User: The target is a STAS domain-containing protein from Planctomycetaceae.

Target sequence: MIQMTNNTKSIELTHQNGITILTPMGDTLSYRDIDVQREGMDINQQLKTAGTQVIIVDMSRSNYFGSLMIGVINSFGQTVKQRNGQMFLCGASDEMQSVLKIMKLESLWPHFPKLADALKVAKAWKADPK

Starting nanobody, numbered sequentially: QVQLQESGGGLVQPGGSLRLSCAASGYITGIKSSNWVRQAPGEGREWVSGIRASDGDTYYADSVKGRFTIARDNVKNTLYLLMDSLKSDDTAVYYCARVAKEPGGPGYIWYWGQGTQVTVSS

The predicted pose of the binder on its target:
Amino acid sequence: MIQMTNNTKSIELTHQNGITILTPMGDTLSYRDIDVQREGMDINQQLKTAGTQVIIVDMSRSNYFGSLMIGVINSFGQTVKQRNGQMFLCGASDEMQSVLKIMKLESLWPHFPKLADALKVAKAWKADPK
Amino acid sequence: QVQLQESGGGLVQPGGSLRLSCAASGYITGIKSSNWVRQAPGEGREWVSGIRASDGDTYYADSVKGRFTIARDNVKNTLYLLMDSLKSDDTAVYYCARVAKEPGGPGYIWYWGQGTQVTVSS
């Protein structure tokens, strides 16, 4: 078995203004499928355990996303959706924005070009009194 | 399926004003928020303004704050964007977006309009 070292997560999880931000890092086509799937499952478990309702996926740190990573990102959205939450997307390339439009994902996961704009919408969404 | 249709766009000189309207083709229940989003040529969508259904609070992008006013008419089920002091940078296709509870499921659906062109010519 070839020894493989993977000390860098393919998706970073951070927080800003009380909003969870997930950032796919680097060239997502270079990641091994099993590593991406494992990270996706781990992140979804963290979202469930924390009861997270609002997330932003920042797509600005990669130029292109393969179908596996798009599916993992969609699974994050589905996880928060089950709690009446919302996922926002930001920073996608022009090519990826076209893909999101063709897949009609903008009805579920709206995209804004800058993280700052996504944060404003997410904060307004989260502040809704219950 | 609900469809949203914007109107009121057009050509205007810098410093001018326009009022955009957004009408829905059907009834939308469980509205959480209503929004305006714009897209300039060759750019991605930029969120402009939103109004929260529960309390009527309004939110604005810094680029339009103080110049644009979002409003709605609950009787006509119509969303408005009043735009004053228009600049060339405001040239874009403007879309309305209404966020509502997804029928029969958890979570929310974003209903997007078809867009109306605003052109601010120097």

Reply: All structures and binding outcomes here are computed predictions, not experimental measurements.

User: Does Y108V, in CDR3, give this binder better affinity than the starting design, our first reference?

Reply: No, far poorer predicted affinity. The binder's Y108 lies against target N84 and W125, and with valine there is no reliable bound model. Valine, branched close to the backbone and lacking both a ring and a polar group, probably fits this spot badly.

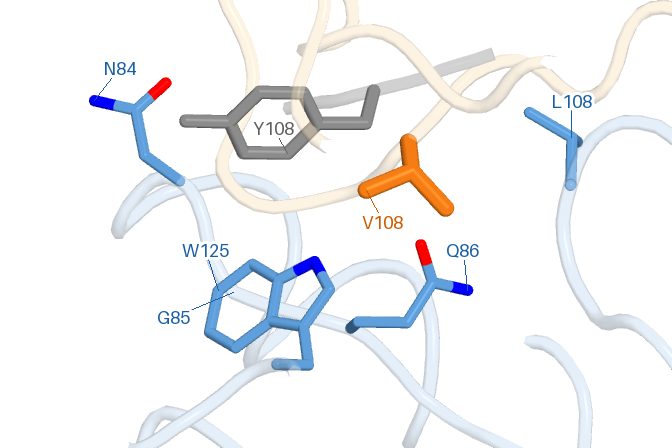
Y108V overlaid on the reference pose near target N84 and W125, with the old side chain gray, the new one orange and target residues blue. Only one of the repeated predictions is pictured each time, with dashes for its possible hydrogen bonds; the text counts only contacts that most of the models share.

User: Is the CDR1 variant K32E worse at binding than the reference?

Reply: Yes, it is predicted to be much worse. The binder's K32 rests on target W125 and forms a salt bridge with D128, whereas the glutamate candidate cannot be placed with confidence. Reversing the charge likely turns attraction to D128 into repulsion.

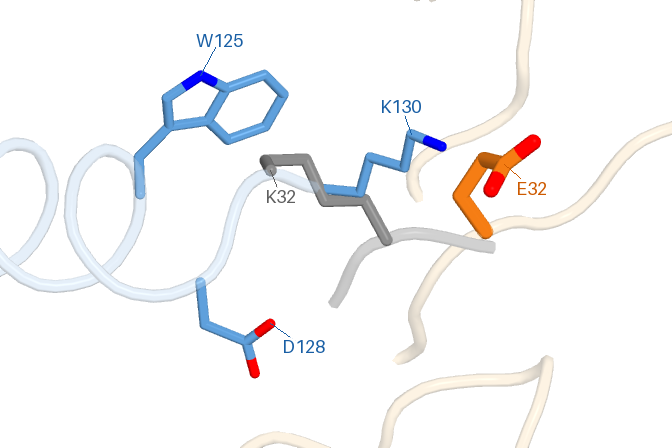
K32E beside target W125, D128 and K130.

User: Would D55L/G107D tighten or loosen the grip on the target?

Reply: Loosen it greatly, by prediction. In the reference, D55 in CDR2 has no stable contact, while G107 in CDR3 hydrogen-bonds through its backbone to target K81 and N84. The candidate has no dependable pose. Losing the glycine is the likelier cause, but the pair does not separate the two changes.

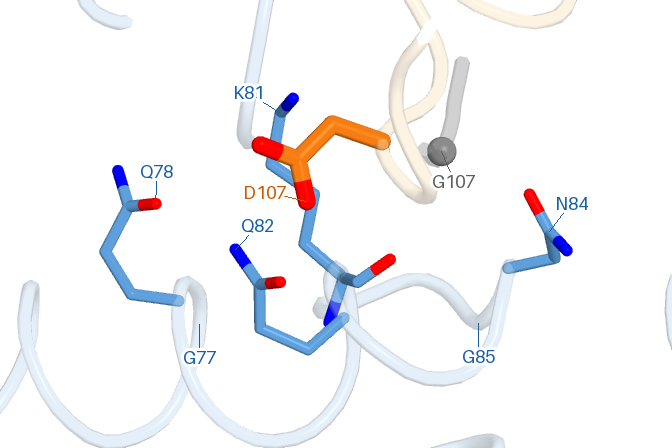
G107D overlaid on the reference pose near target K81, Q82 and N84.

User: How does K32R stack up against the reference on binding?

Reply: Ahead of it in the predictions, so it becomes the reference. Arginine keeps the salt bridge to target D128 and the contact with W125, and adds packing against D128 and a hydrogen bond to the W125 backbone. Its broad guanidinium group offers more hydrogen-bond donors than lysine, which plausibly lets it serve both partners.

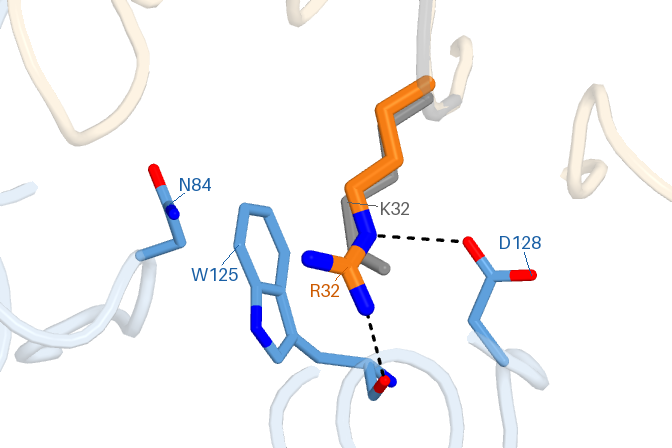
K32R with target N84, W125 and D128.

User: Does I109V, in CDR3, improve on the reference's affinity?

Reply: No, the computed affinity is poorer. Isoleucine only grazes target S107 and L108, and the smaller valine grazes S107 alone. Meanwhile, binder R52 gains a hydrogen bond to the backbone of target A124. These contacts do not readily explain the decline.

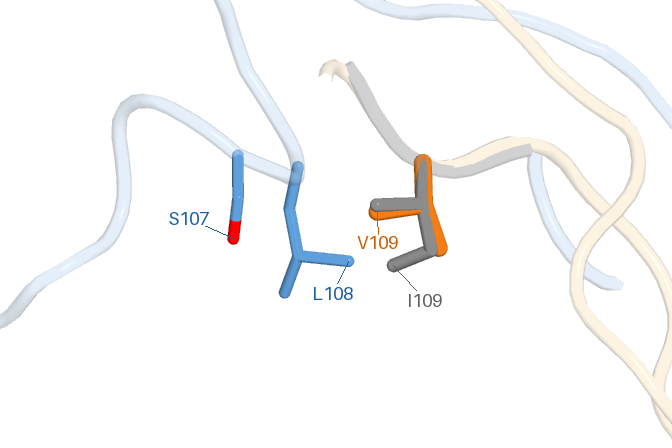
I109V next to target S107 and L108.

User: Is E102W, also in CDR3, worse at binding than the reference?

Reply: No, it is predicted to be equivalent, and is not kept. The salt bridge to target K81 gives way to packing against K81 and L108, and binder K101 loses its hydrogen bond to target N84. The indole's nonpolar contact may roughly repay the lost polar ones.

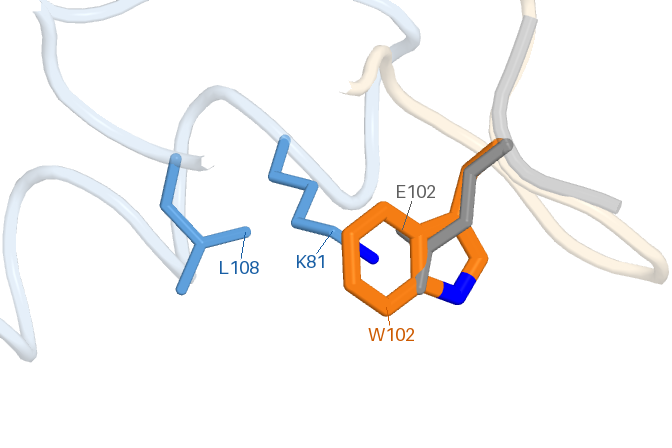
E102W with target K81 and L108.

User: Would G107E alone tighten or loosen the grip?

Reply: It is expected to loosen it sharply. The binder's G107 makes a backbone hydrogen bond to target N84, and glutamate leaves no trustworthy pose, echoing the candidate with aspartate here. The loop may need glycine's small size or backbone freedom, though the added charge could also matter.

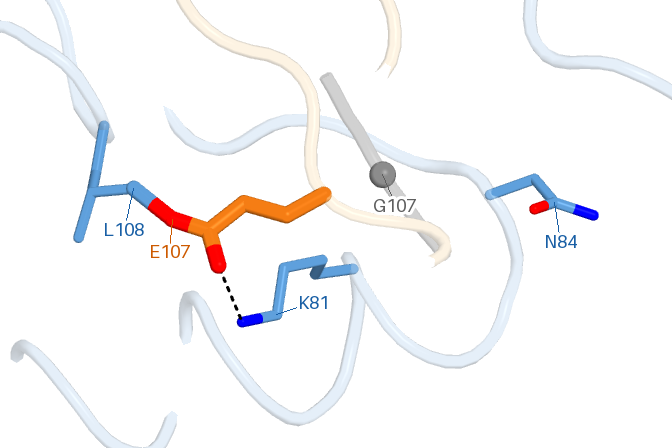
G107E near target K81, N84 and L108.

User: How does R32Y compare with the reference on binding?

Reply: Far behind it, as modelled. Arginine engages target W125 and D128, while the tyrosine candidate finds no convincing placement. A ring could pack on tryptophan but cannot form the salt bridge. Together with K32E, this suggests that position 32 needs a positive charge.

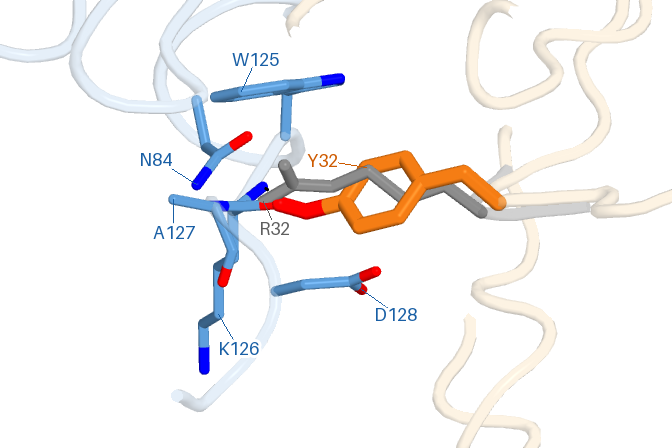
R32Y near target N84, W125 and D128.

User: Does S33L, in CDR1, give better affinity than the reference has?

Reply: Yes, better predicted affinity, and K32R/S33L becomes the reference. Serine has no lasting contact, whereas leucine reaches target A124. Binder R32 and R52 both stop packing against target D128, so covering this nonpolar part of the helix apparently outweighs those losses.

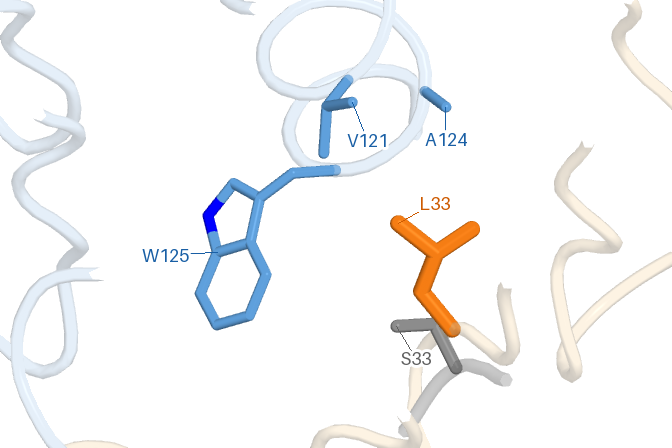
S33L beside target V121, A124 and W125.

User: Is I109K worse at binding than the reference?

Reply: No, it is computed to be equivalent, so the reference stays. Isoleucine brushes target S107 and L108, and lysine only S107. Target K81 also loses its salt bridge with binder E102 and its hydrogen bond to the backbone of binder P106. The contacts leave unclear why lysine is tolerated when valine is not.

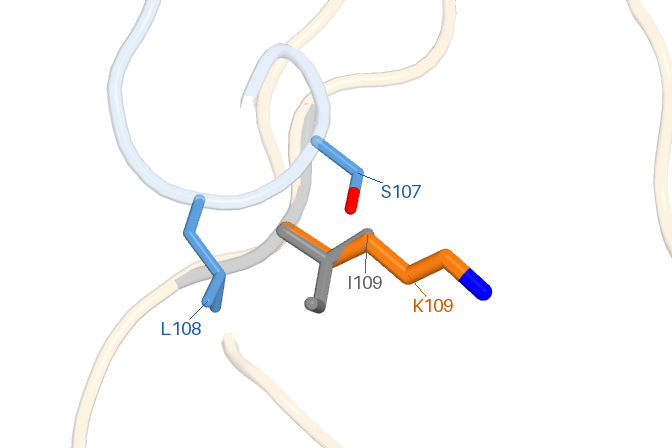
I109K next to target S107 and L108.

User: Would V99A/K101R, in CDR3, tighten or loosen the grip?

Reply: Tighten it, by prediction, and both changes join the reference. Alanine touches target W125 as valine does, while R101 gives up lysine's hydrogen bond to target N84 and finds no consistent partner. Elsewhere, binder R32 and R52 regain their packing on target D128, binder R45 meets target P113, and binder P106 loses its backbone hydrogen bond to target K81. The binder may settle differently, but neither change can be credited alone.

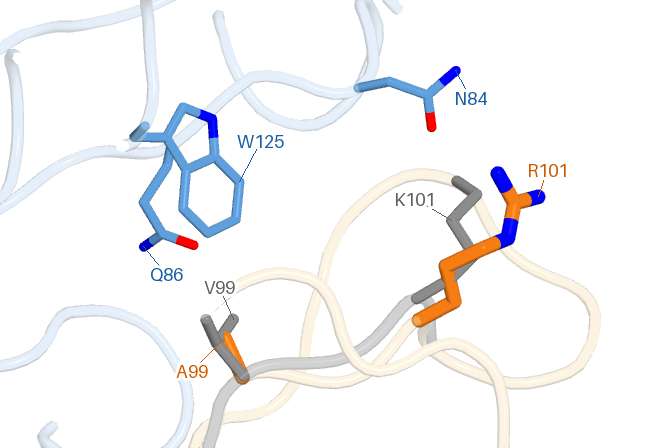
V99A/K101R with target N84, Q86 and W125.

User: How does Y108L/W110M, in CDR3, stack up against the reference?

Reply: Far behind it in predicted binding. Binder Y108 leans on target W125, while binder W110 spans target Q86, F88, S107, P110 and W125, hydrogen-bonding to Q86 and, backbone to backbone, to S107. The candidate yields no credible complex. Removing both rings probably strips away much of the central packing, though each change's share is unknown.

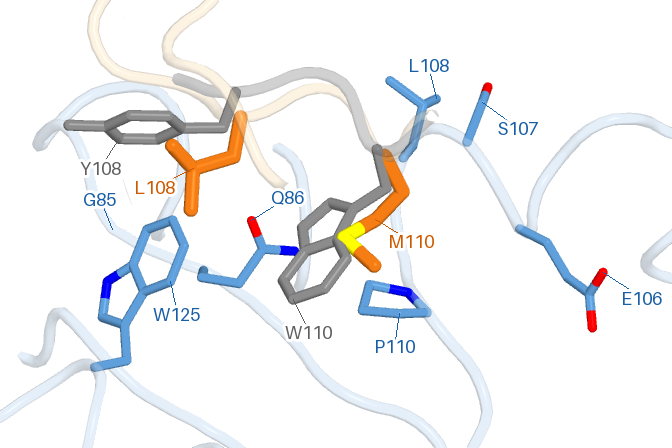
Y108L/W110M overlaid on the reference pose near target Q86, S107, P110 and W125.

User: Does S54N/G107A give better affinity than the reference has?

Reply: No, poorer modelled affinity. In CDR2, serine skims target D128 and asparagine skims P129 instead. A107 touches target K81 but lacks glycine's backbone hydrogen bond to N84. Binder E102 loses its salt bridge to target K81, and binder R52 and P106 lose their packing on target D128 and Q82, respectively. Even a methyl group may disturb CDR3, although S54N could contribute.

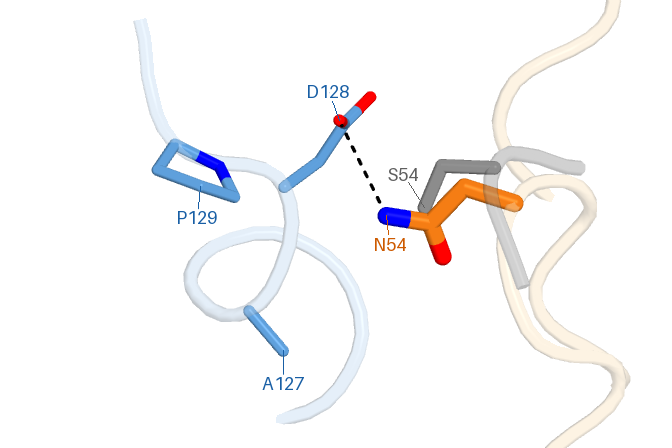
S54N near target A127, D128 and P129.

User: Is W110F worse at binding than the reference?

Reply: Yes, it is predicted to be worse. Phenylalanine keeps tryptophan's packing partners and the backbone bond to target S107, but has no ring NH to hydrogen-bond with Q86. Binder W112 also loses its hydrogen bond to target E106 and its packing on P110, and binder P106 leaves target Q82. A new salt bridge from binder D62 to target K120 apparently fails to compensate.

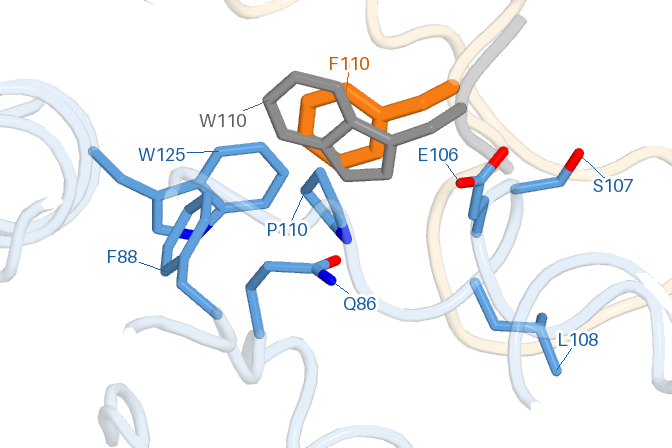
W110F among target Q86, F88, S107, P110 and W125.

User: Would N35L/Y108D tighten or loosen the grip?

Reply: Loosen it, as computed. In CDR1, asparagine just reaches target V121, whereas leucine sits against F112 and V121. D108 keeps tyrosine's contact with target W125, hydrogen-bonds to it, and bonds through its backbone to target K81. However, binder R32 loses its hydrogen bond to the W125 backbone, and binder A99 and R45 lose their packing on target W125 and P113, respectively. Those losses may outweigh the gains, but neither change is isolated.

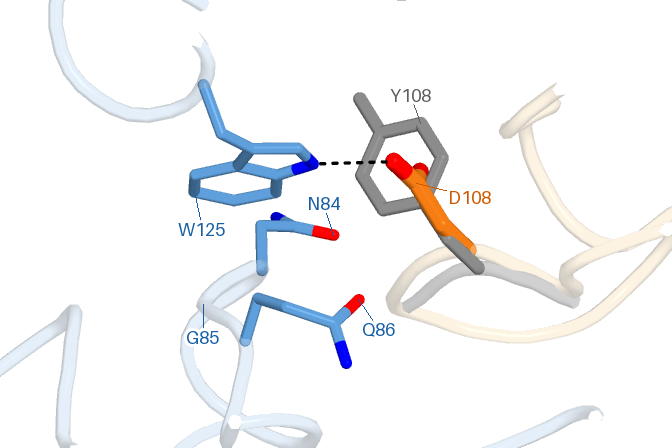
Y108D near target N84, G85, Q86 and W125.

User: Which design is best overall?

Reply: K32R/S33L/V99A/K101R, which is predicted to bind far better than the starting design and has a confidently modelled interface.

Final sequence: QVQLQESGGGLVQPGGSLRLSCAASGYITGIRLSNWVRQAPGEGREWVSGIRASDGDTYYADSVKGRFTIARDNVKNTLYLLMDSLKSDDTAVYYCARAAREPGGPGYIWYWGQGTQVTVSS

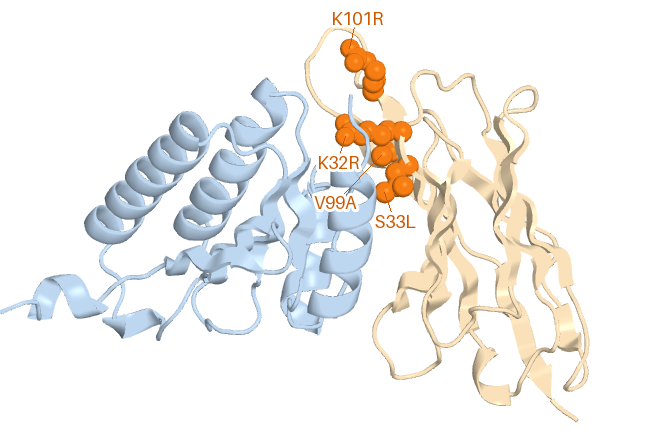
The final complex, with the target pale blue, the binder pale orange and the changed side chains as orange spheres.

User: What does this target want from a binder?

Reply: The predictions favor surrounding target W125. In the final binder, R32, L33, A99, Y108 and W110 all touch it. Position 32 prefers a positive side chain, especially arginine, paired with target D128. Position 33 does better with nonpolar leucine than serine. In CDR3, they favor tyrosine at 108, glycine at 107 beside target N84, and tryptophan at 110, which combines broad packing with a hydrogen bond to target Q86. A99 and R101 are supported only as a pair.

Binder W47 covers target F112, D117, K120 and V121, while binder R45 pairs with target E106, though neither position is varied. Binder 102 tolerates tryptophan and 109 tolerates lysine, without predicted gain. The predictions argue against glutamate or tyrosine at 32, acidic residues at 107, valine at 108 or 109, and phenylalanine at 110.